Substitutions in a minibinder against 3-hydroxyacyl-ACP dehydratase

Our target is 3-hydroxyacyl-ACP dehydratase from Bacteroidota.

Here is its sequence: MTDILPLIPQRAPFVMADTLVSAGDAGATTRFEVRAENMFVVNNRLTEPALIENIAQTAAARMGYLCRQRNEEVPVGFIGAVQSLEIFKLPATGDLLTTTIVIKNQVFDITVIAGKITVNGEDIAQCEMKIFIQSAKQ

And here is the starting binder: MSEEKYKKTKKIVEEMIEKMKGKLKPKDYAEAIAMLRNVFHPENGKWVIDEELFKKLKEKFGEDAEELLKYGKRIKEVLES

Predicted complex (target, then binder):
């Protein structure tokens, strides 16, 4: 289990992942507790934009982890598109999100992922996401 | 971050969410707000607006992207104050 902050560019108050559980070439898994003070919590529910961010930050954490293992600078990713988004329910404060991404394709600087969020095995949201990976700038 | 800056930022975020939920379907508003992150690039301890990525946001969301940019600038000003 690795702290997310060294692996991603986002900082408080916009961090939407807590720990990296696992990461490799095929995908990654993170954990995230929904805190009442979270920027995107409204009426004790984590709102939809944060679900997308949670998936995106899981992808960023995977890339950050792999780049650090390879002694490379951590790149910046941009959400290019969100496709096939399904949101089954909004998690409540106190819920612990488990988010898994799977790498579906990588062509040039575009990575396509499938992401899925669960709480205690119950489906919360899923989508496919296109992420543009920006090369490290010098 | 000070408690005051945190509270100010959260009020702006809540306002942005409420406004966009009133105008857009759930998946559209969620994507638009999440993609707003693309527009603000960190540089030398400050957030810089990436005009090219804003153009992409506007191509997809039209005038709603302009409104989102206003919220993003308000948040940036609070965080950098």
């Amino acid at each position: 289990m690795t702290d997310i902050l060294p692996l991603i560019p986002q900082r408080a108050p916009f961090v939407m992942a807590d720990t990296l559980v696992s990461a490799g070439d095929a995908g990654a898994t993170t954990r995230f507790e929904v805190r009442a003070e979270n920027m995107f919590v409204v009426n004790n529910r984590l709102t939809e934009p944060a679900l997308i961010e949670n998936i995106a930050q899981t992808a960023a954490a995977r890339m950050g982890y792999l780049c650090r293992q390879r002694n490379e600078e951590v790149p910046v990713g941009f959400i290019g598109a969100v496709q096939s988004l399904e949101i089954f329910k909004l998690p409540a404060t106190g819920d612990l999100l488990t988010t898994t991404i799977v790498i579906k394709n990588q062509v040039f600087d575009i990575t396509v992922i499938a992401g899925k969020i669960t709480v205690n095995g119950e489906d919360i949201a899923q989508c496919e996401m296109k992420i543009f990976i920006q090369s490290a700038k010098q | 971050m000070s408690e005051e800056k945190y509270k100010k930022t959260k009020k702006i975020v809540e306002e942005m969410i409420e406004k966009m939920k009133g105008k857009l379907k759930p998946k559209d508003y969620a994507e638009a707000i999440a993609m707003l992150r693309n527009v603000f690039h960190p540089e030398n301890g400050k957030w810089v607006i990436d005009e090219e990525l804003f153009k992409k946001l506007k191509e997809k969301f039209g005038e709603d992207a302009e409104e989102l940019l206003k919220y993003g600038k308000r948040i940036k000003e609070v965080l950098e104050s």

Every structure and binding outcome that follows is a computed prediction, not a measurement.

Should we make Tyr29His/Ile75Lys in the starting binder, our first parent, predicted recognition of the target deteriorates sharply. Tyr29, in helix 2, hydrogen-bonds to target Glu48 and rests on target Pro49, while Ile75, in helix 4, meets target Phe14. The variant cannot be placed reliably, so we can only infer that a smaller ring, a charge beside a hydrophobic patch, or both are responsible.

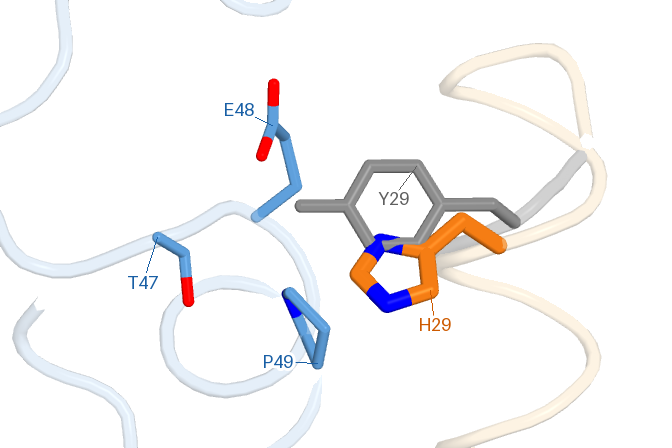
Tyr29His near target Thr47, Glu48 and Pro49, with the old side chain gray, the new one orange and target residues blue. Each close-up shows one of several predicted models, with close polar atoms joined by dashes; the description keeps to bonds found in a majority of the models.

Put simply, Arg37Gln/Leu79Trp is predicted to leave the binder sticking about as before. In helix 2, Gln37 gives up arginine's salt bridge to target Glu53 but still touches it, and reaches target Phe14. In helix 4, position 79 trades target Phe14 for Pro13. New packing may offset the losses, and we keep the parent.

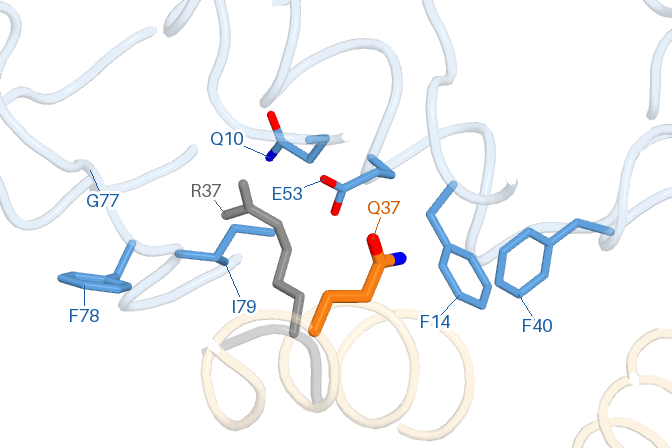
Arg37Gln among target Gln10, Phe14, Phe40 and Glu53.

From what the model says, Tyr29Gln likely diminishes binding. Glutamine can form hydrogen bonds, yet it keeps neither tyrosine's bond to target Glu48 nor its packing against target Pro49. The aromatic ring probably supplies both a surface and the reach to position its hydroxyl.

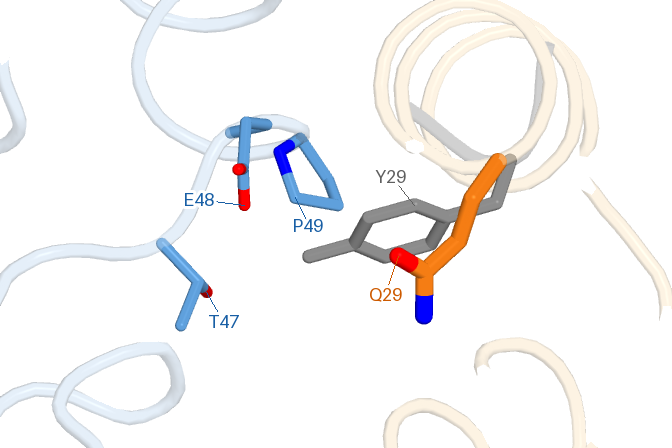
Tyr29Gln beside target Thr47, Glu48 and Pro49.

Given Ala30Trp, the model expects greatly diminished binding. This helix 2 alanine nestles against target Glu48 and Pro49. Tryptophan lies instead on target Ile52 and Leu85, and binder Lys27 loses hold of that leucine. The original niche seems too small for an indole.

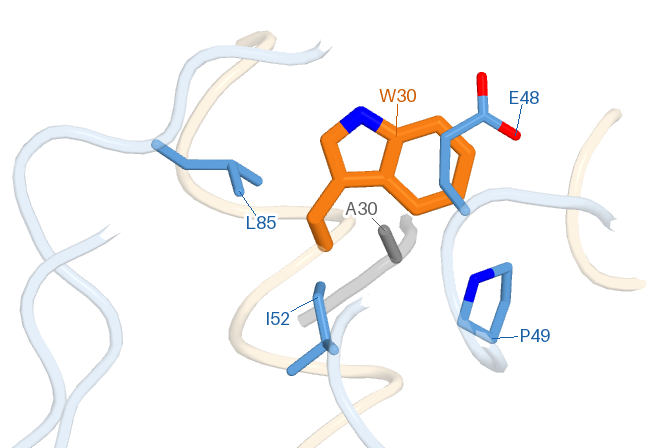
Ala30Trp with target Glu48, Pro49, Ile52 and Leu85.

Think of Lys27Tyr as neutral for predicted binding. The ring, early in helix 2, keeps lysine's contact with target Leu85 and extends to Ile87. Extra contact brings no clear benefit here, so the parent stands.

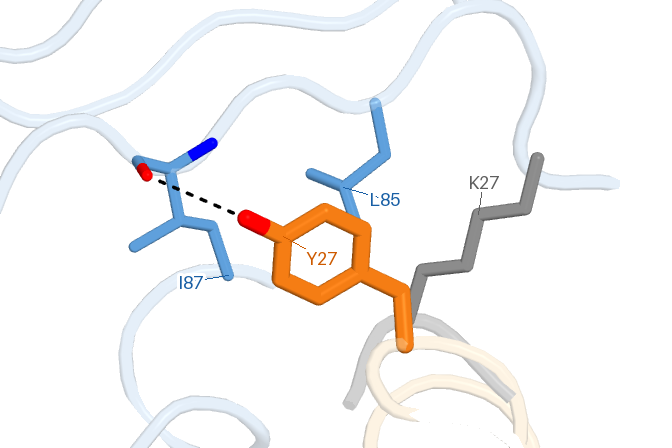
Lys27Tyr next to target Leu85 and Ile87.

Should we introduce Ile17Ala/Pro26Met, modelled recognition falls steeply. Met26, in helix 2, reaches target Glu48, Leu85 and Ile87, where proline only grazed Glu48. But the binder's helix 1 loosens: Ala17 falls short of target Phe40, Tyr6 and Thr9 leave target Met39, and Tyr6 loses its backbone hydrogen bond to target Glu37. That may outweigh the gain, though we cannot blame either substitution alone.

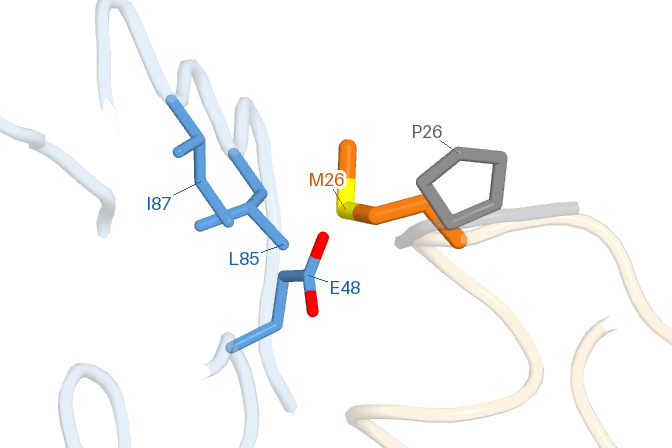
Pro26Met alongside target Glu48, Leu85 and Ile87.

In short, Ile75Phe makes the binder stick less tightly in the model. Position 75 still touches target Phe14, but binder Leu79 no longer does, and binder Ile17 leaves target Phe40. Perhaps the larger ring disturbs packing that isoleucine accommodates.

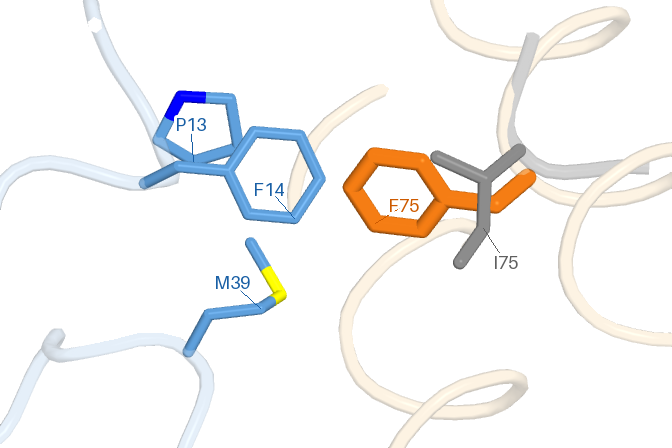
Ile75Phe near target Pro13, Phe14 and Met39.

According to the model, Lys10Glu/Leu79Phe likely weakens binding severely. In helix 1, Lys10 hydrogen-bonds to the target backbone at Asn38 and Val41, while Leu79 leans on target Phe14. Glutamate cannot donate to backbone carbonyls, which is a plausible cause, but the variant has no trustworthy pose and Phe79 may contribute.

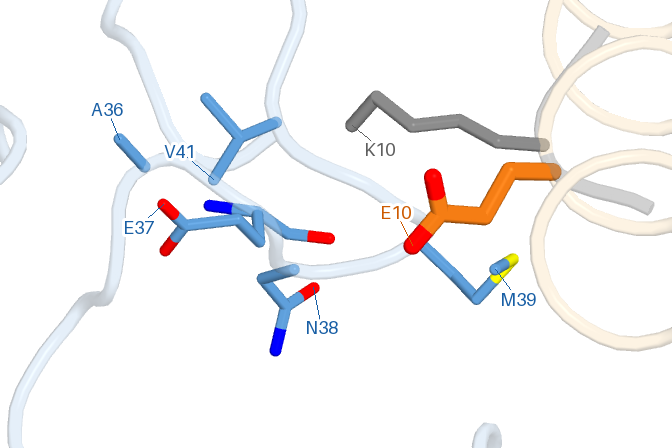
Lys10Glu, laid onto the parent's pose, near target Asn38, Met39 and Val41.

With Ala32Gly/Asp64Asn, we would expect essentially unaltered binding. These positions, in helices 2 and 4, have no lasting target contact before or after. Binder Ile17 slips off target Phe40 here too, so that loss alone probably doesn't explain the earlier setbacks.

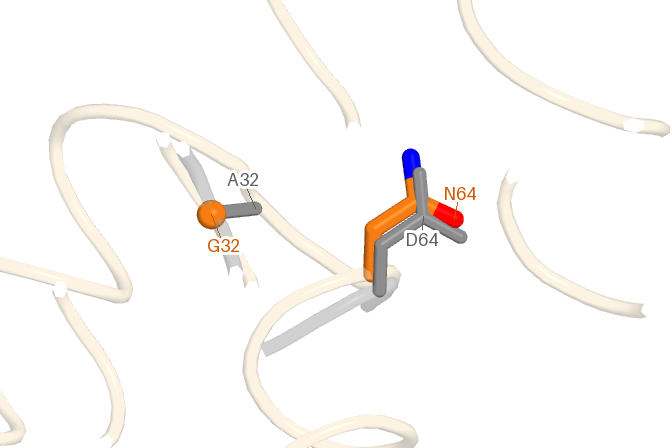
Ala32Gly/Asp64Asn, with no target residue close enough to draw.

Consider Glu31Lys/Ala34Glu a large downgrade to predicted binding. Both sit in helix 2. Lys31 preserves the hydrogen bond to the backbone of target Val82. Where Ala34 fitted against target Ile52, however, Glu34 brings a negative charge close to target Glu53. Repulsion and crowding may dominate, despite a new salt bridge from binder Lys27 to target Glu86.

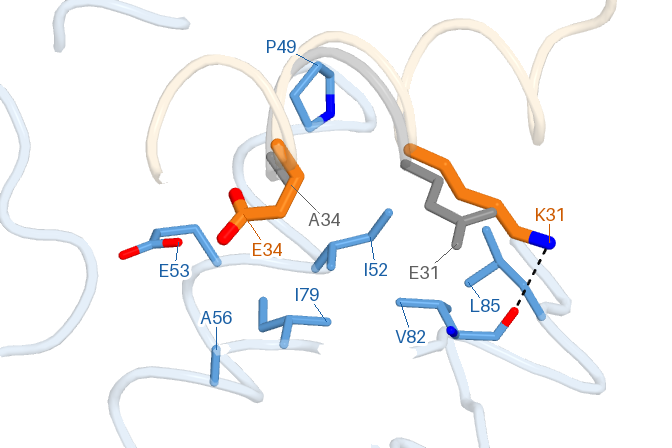
Glu31Lys/Ala34Glu among target Ile52, Glu53, Ile79, Val82 and Leu85.

Should Met1Trp/Tyr6Leu be made, recognition is predicted to deteriorate. Trp1 stays on target Pro13, as methionine did. Leu6 touches target Glu37 but loses tyrosine's hydrogen bond there and its packing with target Pro13 and Met39. Those losses could explain the result, although position 6 is not tested alone.

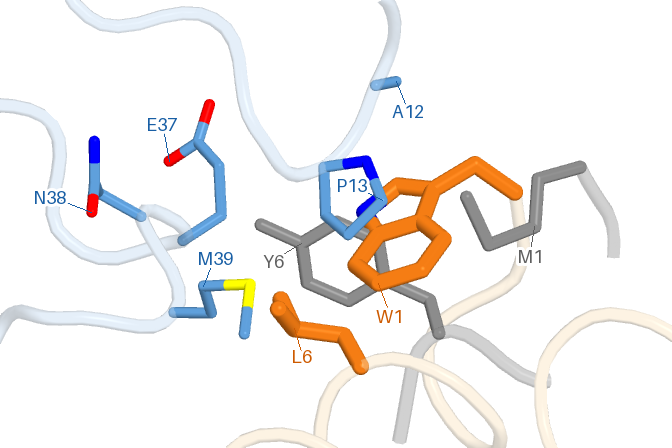
Met1Trp/Tyr6Leu beside target Pro13, Glu37 and Met39.

Put simply, Met1Ile gives a looser predicted grip. Both side chains, at the binder's amino terminus, lie against target Pro13, so the contacts don't explain the drop.

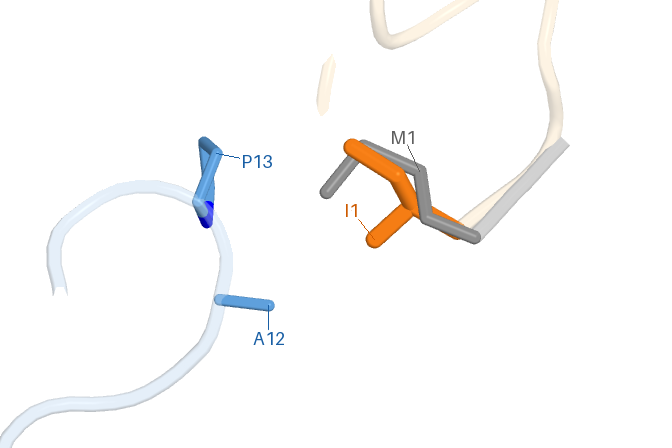
Met1Ile with target Ala12 and Pro13.

From what the model says, Asn38Asp likely enhances binding. Like asparagine, this helix 2 aspartate meets target Phe78 and hydrogen-bonds to the backbone of target Ile79. A carboxylate may accept that bond more strongly, enough to outweigh the like charge of target Glu53 nearby. Meanwhile, target Phe14 gains binder Arg37 and loses binder Leu79. This variant becomes the parent.

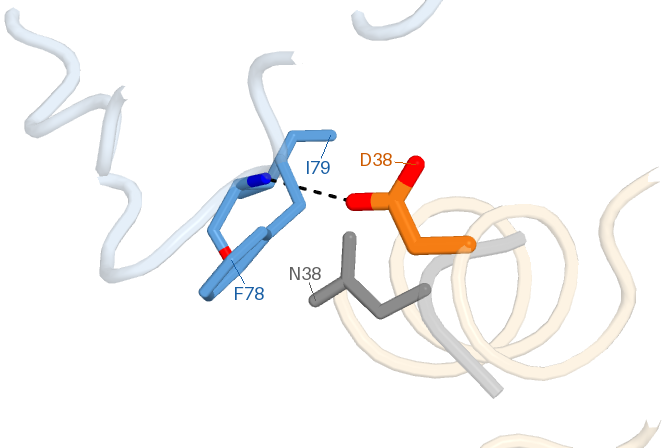
Asn38Asp next to target Phe78 and Ile79.

Given Trp47Tyr, the model expects much the same binding. Either ring, on the binder's second strand, only brushes target Phe14, so little seems to be at stake. We keep tryptophan.

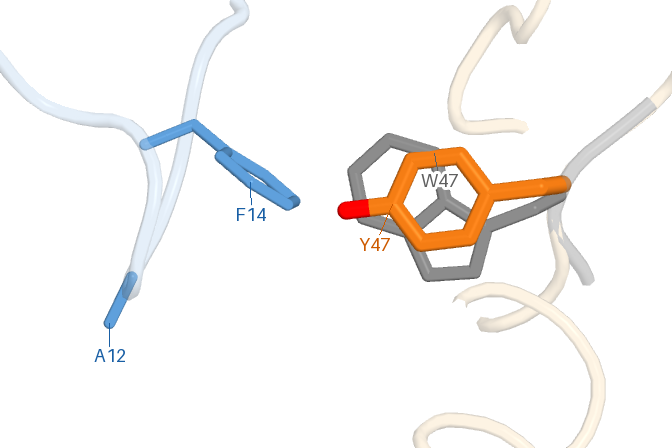
Trp47Tyr near target Ala12 and Phe14.

Think of His41Lys/Lys56Phe as an upgrade to predicted binding. In helix 3, Lys56 had no stable partner on the target, whereas Phe56 settles against target Phe78 and Gly80, a surface well suited to a flat, hydrophobic ring. Binder Asp50 and Leu53 also engage target Gln134, and binder Lys60 hydrogen-bonds to the backbone of target Gly80. Position 41, in strand 1, goes from no steady contact to skimming target Val76 and Gln134. The contacts suggest a better-seated helix 3, but the credit belongs to the pair, and both join Asp38 in the new parent.

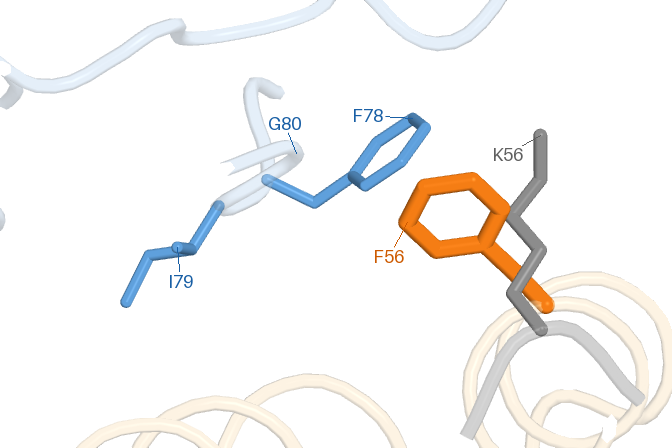
Lys56Phe alongside target Phe78, Ile79 and Gly80.

Should we make Lys8Glu/Glu14His in helix 1, predicted recognition continues about unchanged. Position 8 stays off the target. His14 hydrogen-bonds to the target backbone at Met39 and Val41, in a loop that glutamate hardly reached. Binder Lys10, though, exchanges its bonds to target Asn38 and Val41 for the backbone of Ala36, so the changes may cancel.

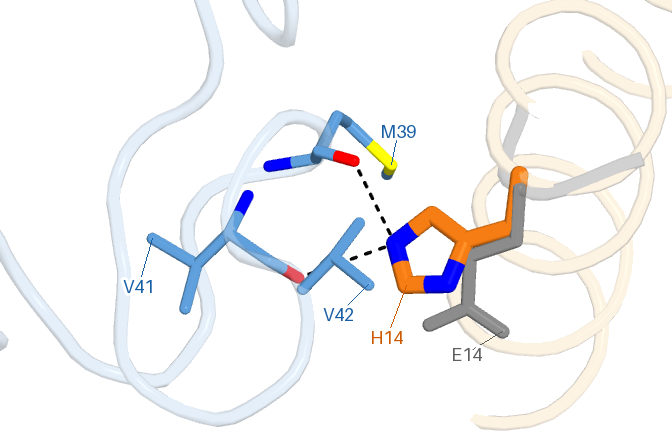
Glu14His beside target Met39, Val41 and Val42.

In plain terms, Leu24Met/Pro26Val leaves the modelled binder sticking about as tightly. Loop position 24 engages the target in neither form. Val26 picks up target Glu48 while binder Ala30 loses target Pro49, apparently an even trade.

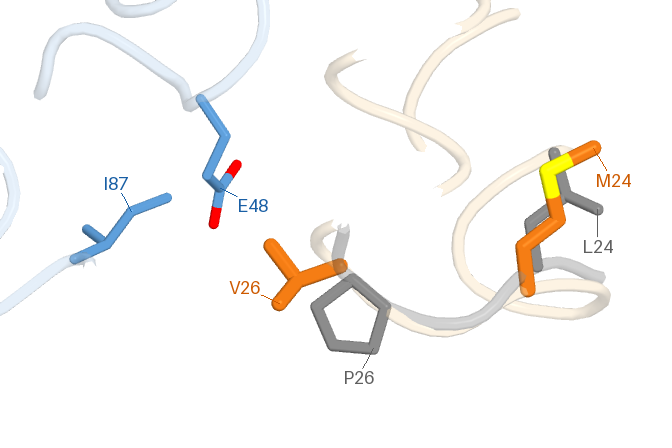
Leu24Met/Pro26Val with target Glu48 and Ile87.

By the model's account, Lys25Ser/Ala65Gly likely diminishes binding. Neither position holds the target before or after, yet binder Leu53 leaves target Gln134 and binder Phe56 leaves target Phe78. Glycine may destabilize helix 4, or serine may alter the loop before helix 2; either effect would be indirect.

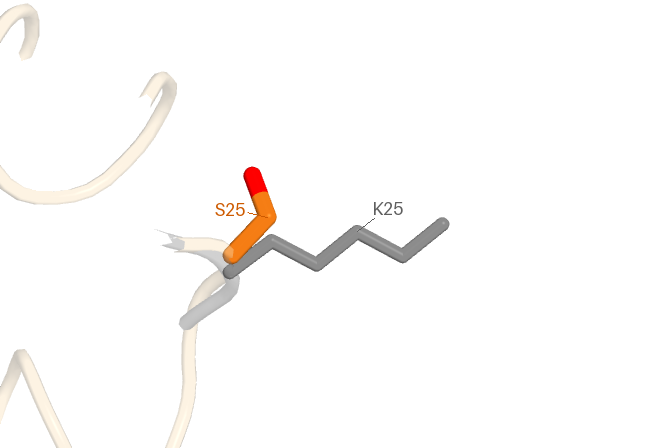
Lys25Ser, with no target residue near enough to show.

Given Arg37Leu/Trp47Tyr, the model expects roughly unaltered binding. Leu37 forfeits the salt bridge but packs among target Phe14, Phe40 and Glu53. Position 47 swaps its contact with target Phe14 for a hydrogen bond to the backbone of target Ala12. Again the salt bridge looks replaceable, and the parent stays.

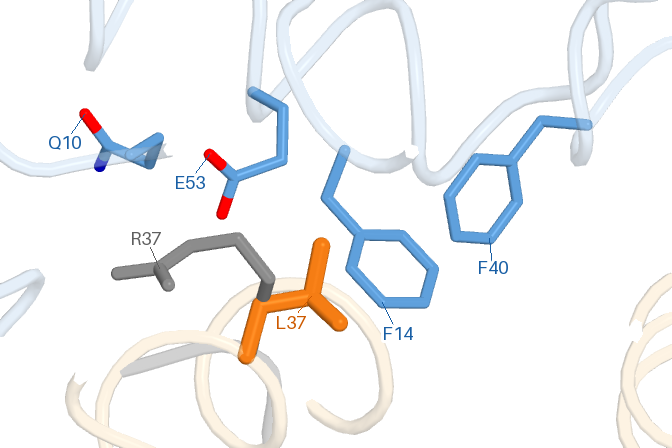
Arg37Leu among target Gln10, Phe14, Phe40 and Glu53.

The best predicted design overall carries Asn38Asp/His41Lys/Lys56Phe: MSEEKYKKTKKIVEEMIEKMKGKLKPKDYAEAIAMLRDVFKPENGKWVIDEELFKFLKEKFGEDAEELLKYGKRIKEVLES

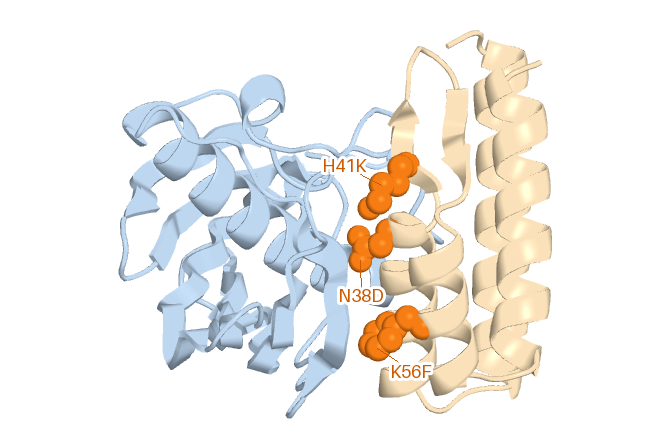
The whole final complex, with the target pale blue, the binder pale orange and side chains that differ from the start as orange spheres.

So what does this target want? Along the binder's helix 2, the predictions favor tyrosine at 29 against target Glu48 and Pro49, small side chains at 30 and probably 34, and aspartate at 38 facing the backbone of target Ile79. They favor phenylalanine at 56 over target Phe78 and Gly80, tested together with lysine at 41, and they prefer keeping methionine at 1 and isoleucine at 75. Binder Tyr6 and Lys10, which hydrogen-bond to the target's loop around Met39, also look worth keeping, though that evidence comes from paired substitutions. Binder positions 27, 37 and 47 are more forgiving.

The predictions argue against bulk at 30 or 75, a shorter polar residue at 29 and, less certainly, acids at 10 or 34 and glycine at 65. Charge is best judged site by site: near target Glu53, an acid at binder position 38 improves predicted binding, while one at 34 accompanies a large loss.